Mutating a minibinder against a PadR regulator

The target is Transcription regulator PadR N-terminal domain-containing protein, a member of a family of DNA-binding regulators.

Target sequence: MATDRRASWLKGVLDLLVLSCLTEGESYGYAIAHTLDAAGLGHIKGGTLYPVLNRLEEAGLVRAEFRAAERGPGRRYYRLTDEGRATLRHQSAQWETFQDSVRRVLTTPGGER

The site spans helices bearing Tyr30 and Tyr50, strands bearing Phe66 and Arg76, and loops that include Lys45 and Pro73. The binder has 74 residues and three helices.

Starting binder: MTEAERQRAIARGERLLRRQVRVLRDGGGLSEEEKKKRAESLYRQILLAIADLDFDDRAAMMRKTKRRAREAAA

Here is the predicted structure of the unmutated complex.
């Protein structure tokens, strides 16, 4: 029986992906979720995404600001801090190395006995 | 999530969103800072109430609330 493994794999990298969504400017939760879905990473619920944003804020990697629209509901906007930008750069490099290692194992013919 | 649970979450989220808009627009006697603080507190309650809804449902709730607020101001 086939299962969708994306949610399981995403747990290990979601923090990094959320930071990456903020590189070109501030954003908010729905826009971040939409970006990740458009990239083929699946639907991410608020119950999964907002704890990540809270954790990143607590760690000082993002800063949040609530903005009220003149004629509508408000929402929290998130942006990278300087430490968040540095963390994103460092962890992106680490992920590239990890990803290469995984790819090498997956493309090794036959495997070892 | 059952459809009944989904509808209850939507109804609760919409009530909280309407309250937030009223505070921002009609919070008589409150400074702008006090209005923003109360609106942010309501926002946190909204996120809890709708934590399990799809983002499409949330987007529809936000659009509906924004439309109603604009119509009320016209």
């Amino acid at each position: 029986m086939a299962t969708d493994r994306r949610a399981s794999w995403l747990k290990g990298v979601l923090d990094l992906l959320v930071l990456s969504c903020l590189t070109e400017g501030e954003s908010y939760g729905y826009a971040i979720a939409h970006t990740l879905d458009a990239a083929g990473l699946g639907h991410i619920k608020g119950g999964t995404l907002y704890p990540v944003l809270n954790r990143l804020e607590e760690a000082g990697l993002v800063r949040a600001e609530f903005r009220a629209a003149e004629r509508g509901p408000g929402r929290r906007y998130y942006r990278l801090t300087d430490e968040g930008r540095a963390t994103l750069r460092h962890q992106s490099a680490q992920w590239e190395t990890f990803q290469d290692s995984v790819r090498r194992v997956l493309t090794t013919p036959g495997g070892e006995r | 999530m059952t459809e009944a649970e989904r509808q209850r979450a939507i109804a609760r989220g919409e009530r909280l969103l309407r309250r937030q808009v009223r505070v921002l627009r009609d919070g008589g006697g409150l400074s702008e800072e006090e209005k923003k603080k109360r609106a942010e507190s309501l926002y946190r309650q909204i996120l809890l109430a709708i934590a399990d809804l799809d983002f499409d449902d949330r987007a529809a709730m936000m659009r509906k609330t924004k439309r109603r607020a604009r119509e009320a101001a016209a």

All structures here are models, and each gain, loss or tie in binding is computed, not measured. Mutations are always in the binder, and each mutant is built on and compared with the best design so far, called the working design.

What happens on changing glutamine 20 to arginine, leucine 47 to methionine and alanine 51 to glutamine? Gln20 hydrogen-bonds to the backbone of target Gly74, Leu47 rests on target Tyr50, and Ala51 shares a backbone hydrogen bond with target Gly47. Predicted affinity is far lower, and the binder cannot be placed reliably. Longer side chains may crowd these contacts, though no single mutation can be blamed.

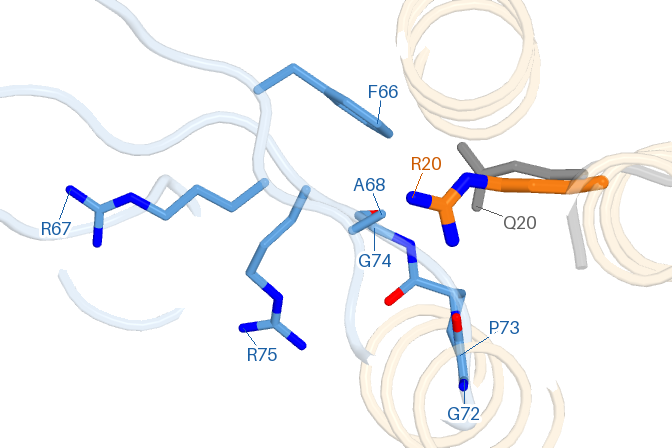
Glutamine 20 to arginine, overlaid on the earlier pose near target Phe66 and Gly74, with the old side chain gray, the new one orange and target residues blue. In every panel, a dashed line is a polar contact in that particular model; only those that persist from model to model count as bonds in the text.

How about glutamate 32 to proline with phenylalanine 55 to methionine? Glu32 has no lasting target contact, while Phe55, in the third helix, nestles among target Tyr30, Ala33, Ile44, Lys45, Gly46, Leu49 and Tyr50. Predicted affinity is about the same, so the starting design stays. Met55 keeps only Tyr30, Ala33 and Tyr50, which suggests that a flexible hydrophobic side chain can stand in for the ring.

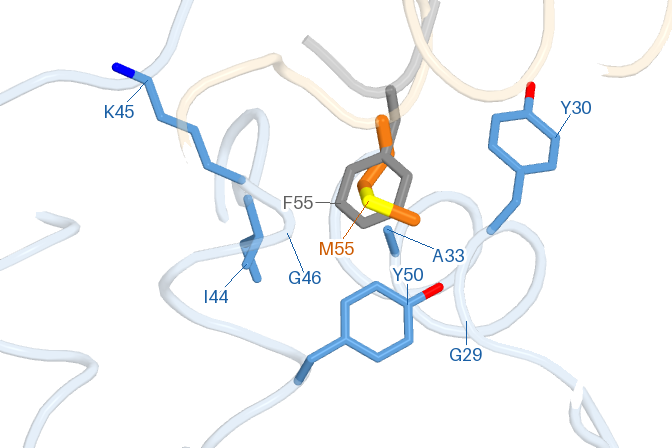
Phenylalanine 55 to methionine, with target Tyr30, Ala33 and Tyr50.

What do aspartate 52 to valine and arginine 70 to alanine do? Loop residue Asp52 grazes target Lys45, and Arg70 just reaches target Arg71. The mutant is predicted to bind far worse, with no dependable model of the complex. Such light contacts do not explain the drop, though Asp52 might help shape the binder's loop.

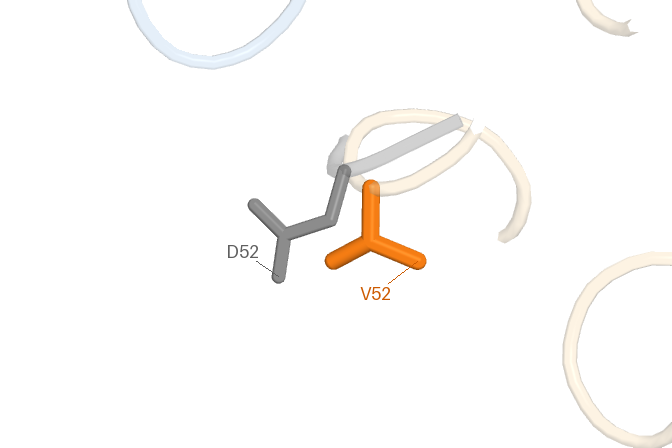
Aspartate 52 to valine, overlaid on the earlier pose, with no target residue near enough to draw.

What comes of tyrosine 43 to phenylalanine, leucine 47 to valine and arginine 58 to phenylalanine? Tyr43 lies against target Phe66, Arg75 and Arg76. Leu47 and Arg58 both touch target Tyr50, the arginine with a hydrogen bond. Predicted affinity is far higher, and this becomes the working design.

Phe43 now meets target Tyr50 and Arg76, Val47 stays on Tyr50, and Phe58 only brushes it. Binder Met62 also gains target Arg75. A less polar surface may suit the Tyr50 ring, but the three mutations share the credit.

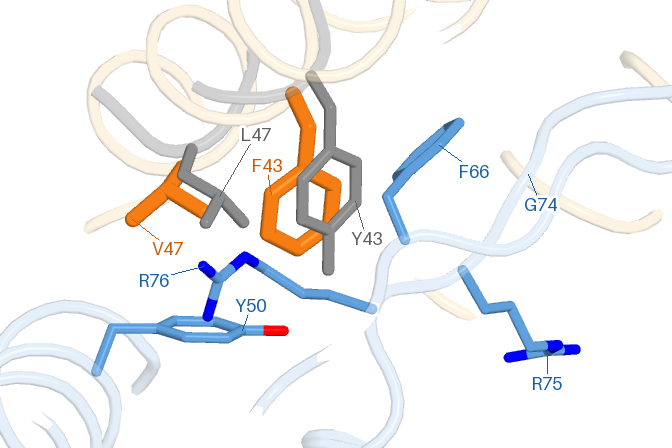
Tyrosine 43 to phenylalanine and leucine 47 to valine, with target Tyr50, Phe66 and Arg76.

Where do phenylalanine 43 to glycine and alanine 69 to phenylalanine lead? Phe43 sits on target Tyr50 and Arg76, and Ala69 skims target Arg71 and Gly72. This mutant is predicted to bind far worse, and its position is uncertain. Glycine removes the ring and can loosen a helix, while the added bulk at 69 may crowd the target loop.

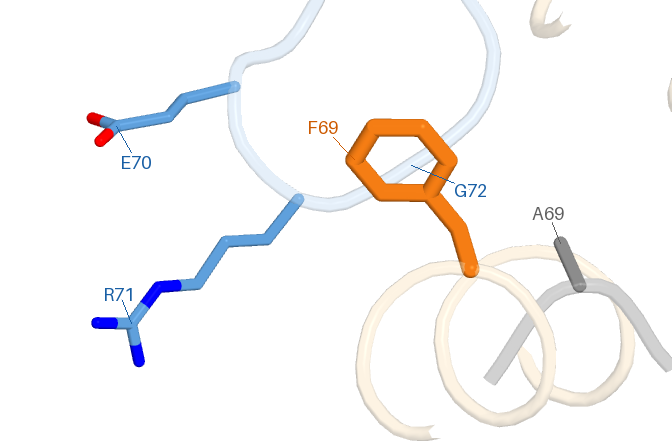
Alanine 69 to phenylalanine, beside target Glu70, Arg71 and Gly72.

What about glutamate 40 to arginine and phenylalanine 58 to tryptophan? Glu40 leans on target Phe66 and forms a salt bridge with target Arg76, while Phe58 has only a glancing contact with target Tyr50. Predicted affinity is much lower, and no trustworthy arrangement emerges. Facing Arg76 with another positive charge is a likely cause, though the larger ring could contribute.

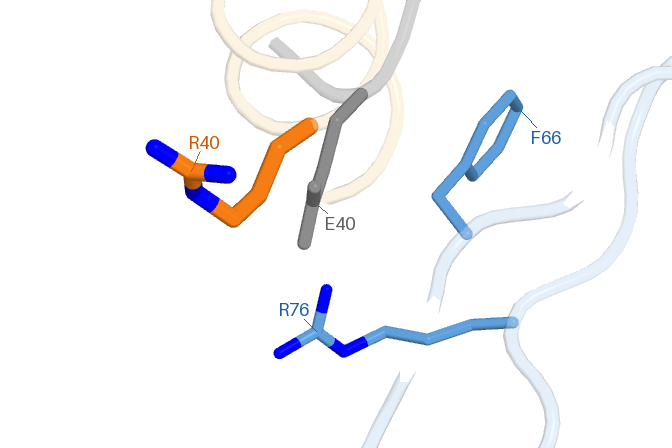
Glutamate 40 to arginine, with target Phe66 and Arg76.

How does the binder respond to lysine 36 to arginine, phenylalanine 43 to isoleucine and phenylalanine 55 to aspartate? In this model Lys36 lightly touches target Glu65 and Phe66, Phe43 contacts target Tyr50 and Arg76, and Phe55 fills the pocket between target Tyr30 and Tyr50. It is predicted to bind far worse, with no clear placement. Burying aspartate in a largely hydrophobic pocket is probably costly, whatever the other two mutations do.

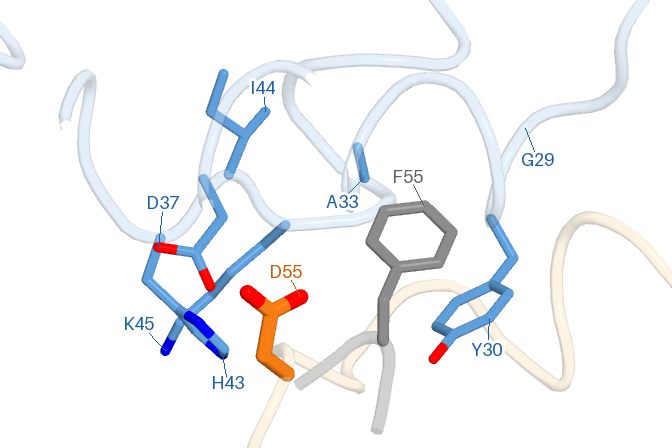
Phenylalanine 55 to aspartate, overlaid on the earlier pose near target Tyr30, Ala33 and Ile44.

What if the pair is lysine 37 to glutamate and phenylalanine 55 to methionine? Lys37 has no persistent target contact, and Phe55 occupies that same pocket. Predicted affinity is much higher, making this the new working design.

Met55 keeps most of the pocket contacts and adds a backbone hydrogen bond to target Ile44. Its neighbors engage too: binder Leu53 makes a backbone hydrogen bond with target Gly46, Asp54 a salt bridge with target Lys45, and Asp56 a hydrogen bond with target His43. Binder Met62 loses target Arg75. Methionine may let this stretch settle closer, but it brought no gain in the earlier mutant. The other mutations may matter, including Glu37, although it makes no steady contact.

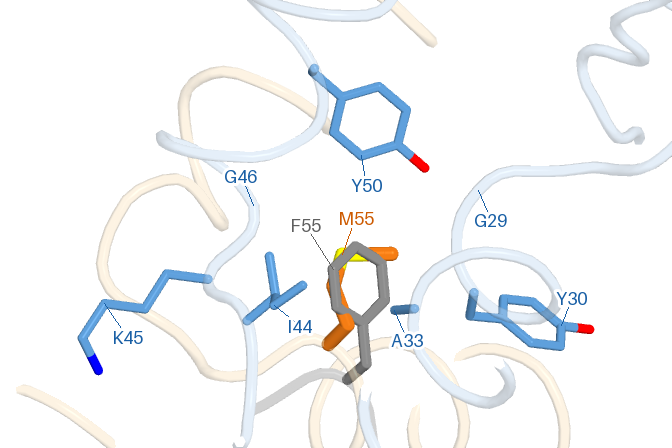
Phenylalanine 55 to methionine, among target Tyr30, Ile44, Lys45, Gly46 and Tyr50.

What follows from methionine 55 to alanine, phenylalanine 58 to methionine and alanine 73 to valine? Met55 fills the pocket, Phe58 grazes target Tyr50, and Ala73 touches target Arg71. The mutant is predicted to bind far worse. Ala55 reaches only target Ala33 and His34, Met58 meets target Tyr30 and Gly46, and Val73 loses its contact. The links from binder Asp54 and Asp56 to target Lys45 and His43 also break, perhaps because alanine is too small to hold this region in place.

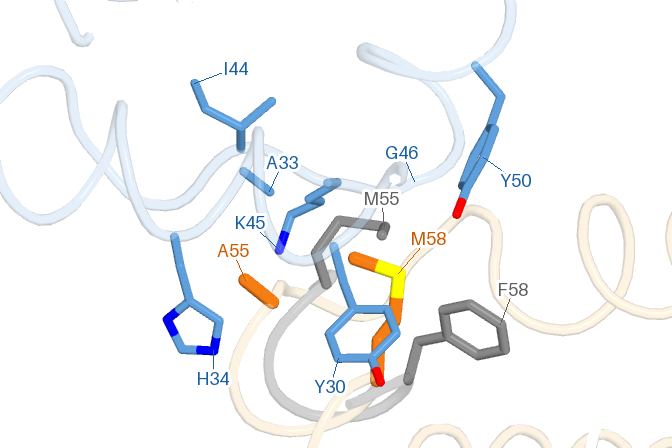
Methionine 55 to alanine and phenylalanine 58 to methionine, with target Tyr30, Ala33, His34 and Gly46.

What is the effect of aspartate 52 to glutamate plus lysine 66 to asparagine? Asp52 skims target Lys45, and Lys66 skims target Arg71 through Pro73. Predicted affinity hardly moves, and the working design stays. Both replacements keep the same faint contacts, so these edge positions seem to accept similarly polar residues.

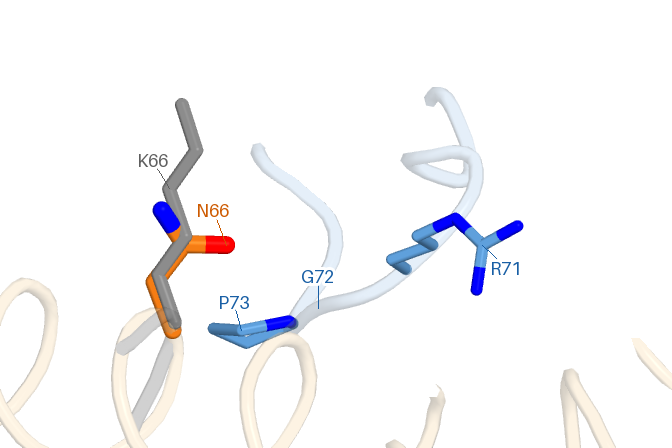
Lysine 66 to asparagine, beside target Arg71, Gly72 and Pro73.

How do glutamine 20 to leucine and methionine 62 to aspartate fare? Gln20 touches target Phe66 and hydrogen-bonds to the target's Gly74 backbone, while Met62 rests on target Pro73. Predicted affinity is far lower, and the complex is poorly defined. Leucine's side chain cannot make that hydrogen bond, and aspartate is probably a poor partner for the nonpolar proline ring.

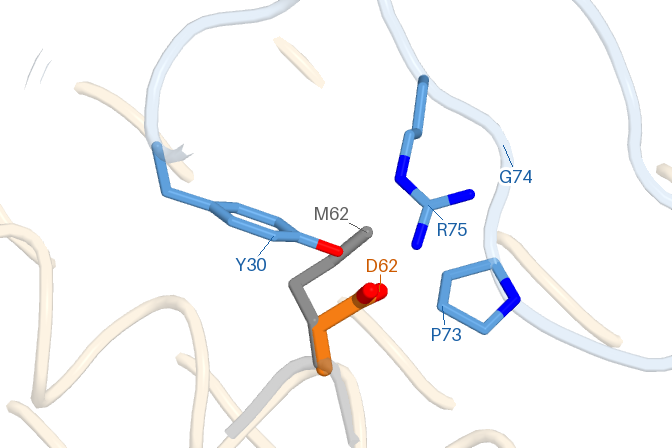
Methionine 62 to aspartate, overlaid on the earlier pose near target Tyr30, Pro73 and Arg75.

And glutamine 20 to leucine with phenylalanine 43 to tyrosine? Gln20 holds the target's Gly74 backbone, and Phe43 now contacts target Tyr50, Phe66 and Arg76. This one is predicted to bind much worse. Leu20 lies against target Phe66 and Pro73 without the hydrogen bond. Tyr43 hydrogen-bonds to Tyr50 and keeps Arg76 but loses Phe66, and binder Met55 slips off target Gly46. Binder Leu24 and Met62 gain contacts, so the binder may have shifted into a poorer fit.

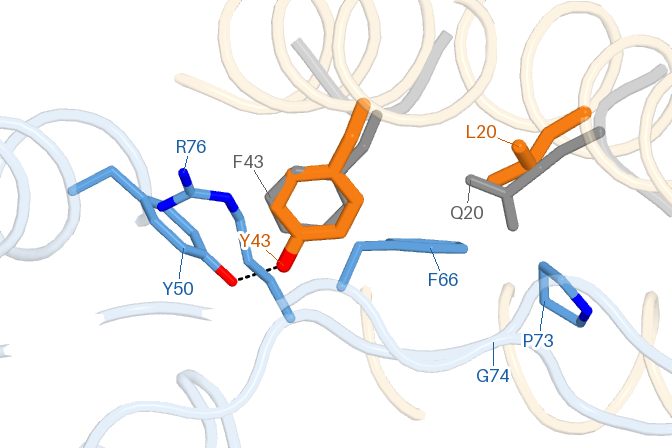
Phenylalanine 43 to tyrosine and glutamine 20 to leucine, with target Tyr50, Phe66, Pro73 and Gly74.

What about valine 47 to phenylalanine together with methionine 55 to phenylalanine? Val47 touches target Tyr50, and Met55 sits in the adjoining pocket. Predicted affinity is far lower. Both rings keep those packing contacts, but the hydrogen bonds from binder residues 53, 55 and 56 to target Gly46, Ile44 and His43 disappear. The extra bulk may prop the binder away from that target loop.

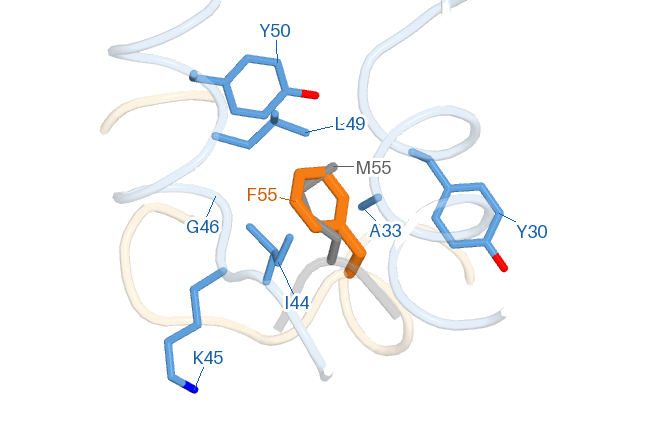
Methionine 55 to phenylalanine, among target Tyr30, Ile44, Gly46 and Tyr50.

What results from glycine 13 to alanine, aspartate 56 to glutamate and methionine 61 to leucine? Gly13 and Met61 have no regular target contact. Asp56 hydrogen-bonds to target His43 and sits near the like charge of target Asp37. The mutant is predicted to bind far worse and has no reliable placement. The contacts alone offer little explanation.

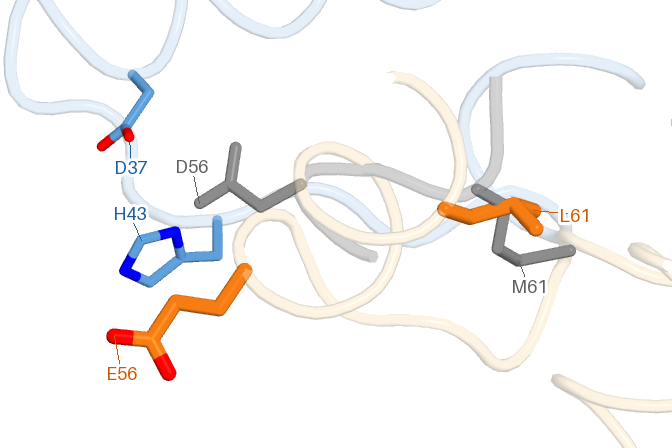
Aspartate 56 to glutamate and methionine 61 to leucine, overlaid on the earlier pose near target Asp37 and His43.

Suppose aspartate 56 to glutamate and methionine 61 to leucine come with glutamate 32 to proline instead? Of the old residues, only Asp56 engages the target, at His43. Predicted affinity is essentially unchanged, and the working design is kept. Glu56 trades His43 for a hydrogen bond and packing with target Tyr30. Unless proline is compensating, this points to alanine 13 as the previous mutant's problem, possibly through crowding within the binder.

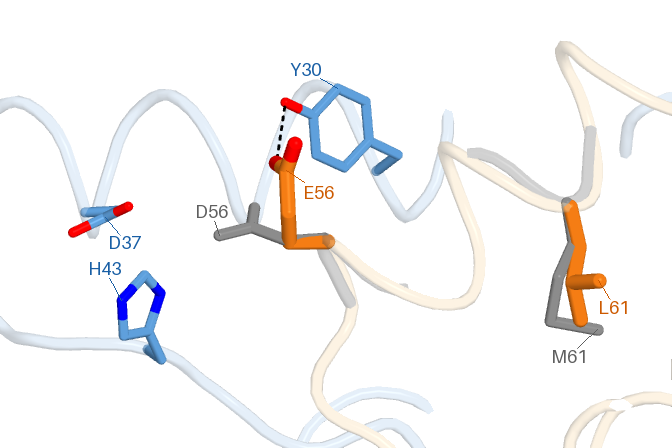
Aspartate 56 to glutamate and methionine 61 to leucine, with target Tyr30, Asp37 and His43.

How does it go with phenylalanine 43 to asparagine, lysine 66 to leucine and arginine 70 to tyrosine? Phe43 spans target Tyr50, Phe66 and Arg76, Lys66 brushes the target loop around Gly72, and Arg70 lies on target Arg71. Predicted affinity is much lower, with the binder's position in doubt. Losing the ring at 43 is a plausible cause, though it is not isolated.

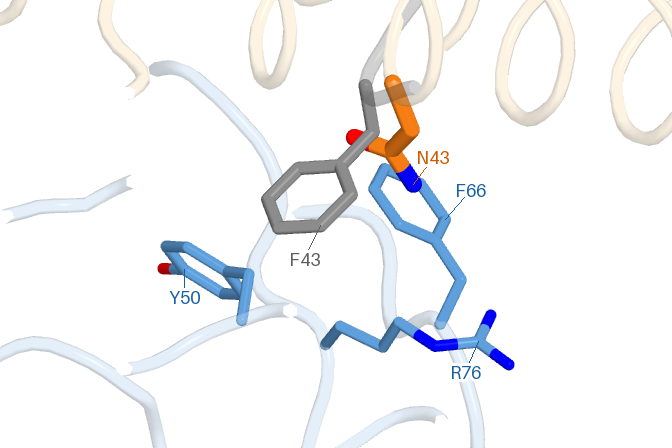
Phenylalanine 43 to asparagine, overlaid on the earlier pose near target Tyr50, Phe66 and Arg76.

What do lysine 36 to isoleucine and alanine 59 to serine bring? Lys36 now forms a salt bridge with target Glu65, and both packs against target Phe66 and hydrogen-bonds to its backbone. Ala59 touches target Tyr30. The mutant is predicted to bind about as well and is not carried forward. Ile36 keeps only the Phe66 packing and Ser59 stays on Tyr30, so the lysine's polar bonds appear dispensable.

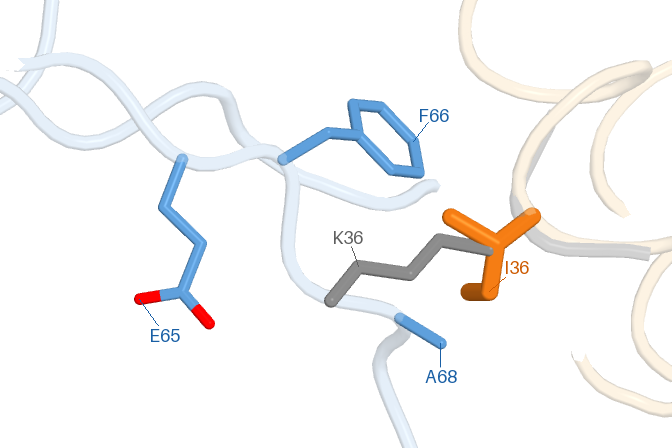
Lysine 36 to isoleucine, with target Glu65, Phe66 and Ala68.

What happens with leucine 24 to threonine and phenylalanine 43 to glutamine? Leu24 rests on target Ala68, and Phe43 on target Tyr50, Phe66 and Arg76. Predicted affinity is lower. Thr24 keeps Ala68, but Gln43 loses Tyr50 and only grazes the other two, while binder Leu17 leaves target Pro73. Glutamine probably cannot replace the ring's broad surface.

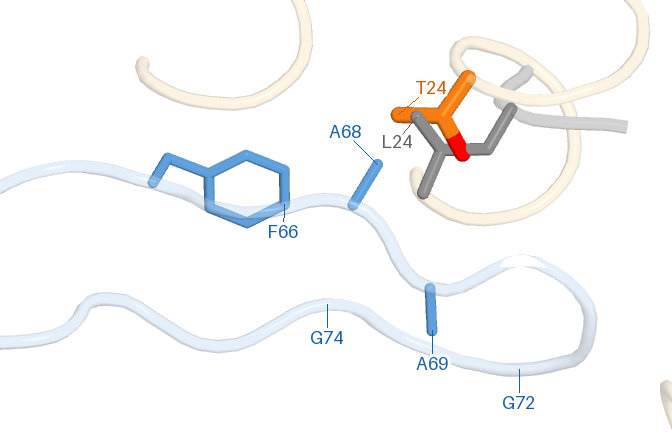
Leucine 24 to threonine, near target Phe66, Ala68 and Gly72.

The best design overall carries lysine 37 to glutamate, tyrosine 43 to phenylalanine, leucine 47 to valine, phenylalanine 55 to methionine and arginine 58 to phenylalanine. It is predicted to bind far better than the start, with a confidently modelled interface.

Final binder: MTEAERQRAIARGERLLRRQVRVLRDGGGLSEEEKKERAESLFRQIVLAIADLDMDDFAAMMRKTKRRAREAAA

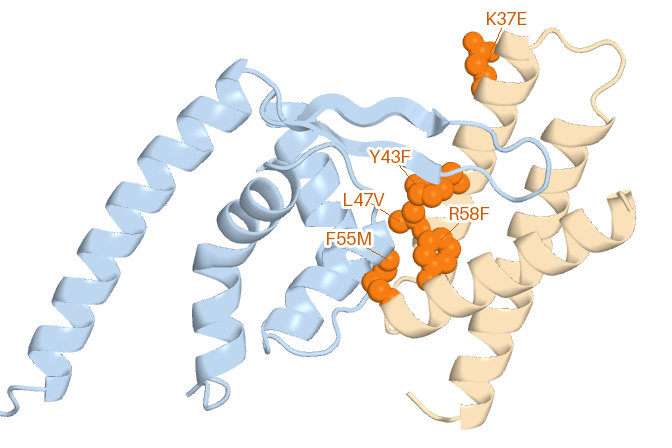
The final complex, with the target pale blue, the binder pale orange and the side chains that differ from the start as orange spheres.

So what does this target want? The predictions favor two hydrophobic anchors. One is methionine at binder position 55, between target Tyr30 and Tyr50, with the surrounding residues bonded to the target loop from His43 to Gly47. The other is phenylalanine at 43, across target Tyr50, Phe66 and Arg76, with a compact valine at 47 beside it. They also favor keeping binder Gln20 for the target's Gly74 backbone, Glu40 for target Arg76, and nonpolar Leu17, Val21 and Met62 around target Pro73. Binder positions 36, 56 and 59 look more flexible.

The predictions argue against a tiny or charged residue at 55, phenylalanines at both 47 and 55, losing the ring at 43, a positive charge at 40, a negative one at 62, and replacing Gly13. Since every mutant combines mutations, each of these preferences is an inference.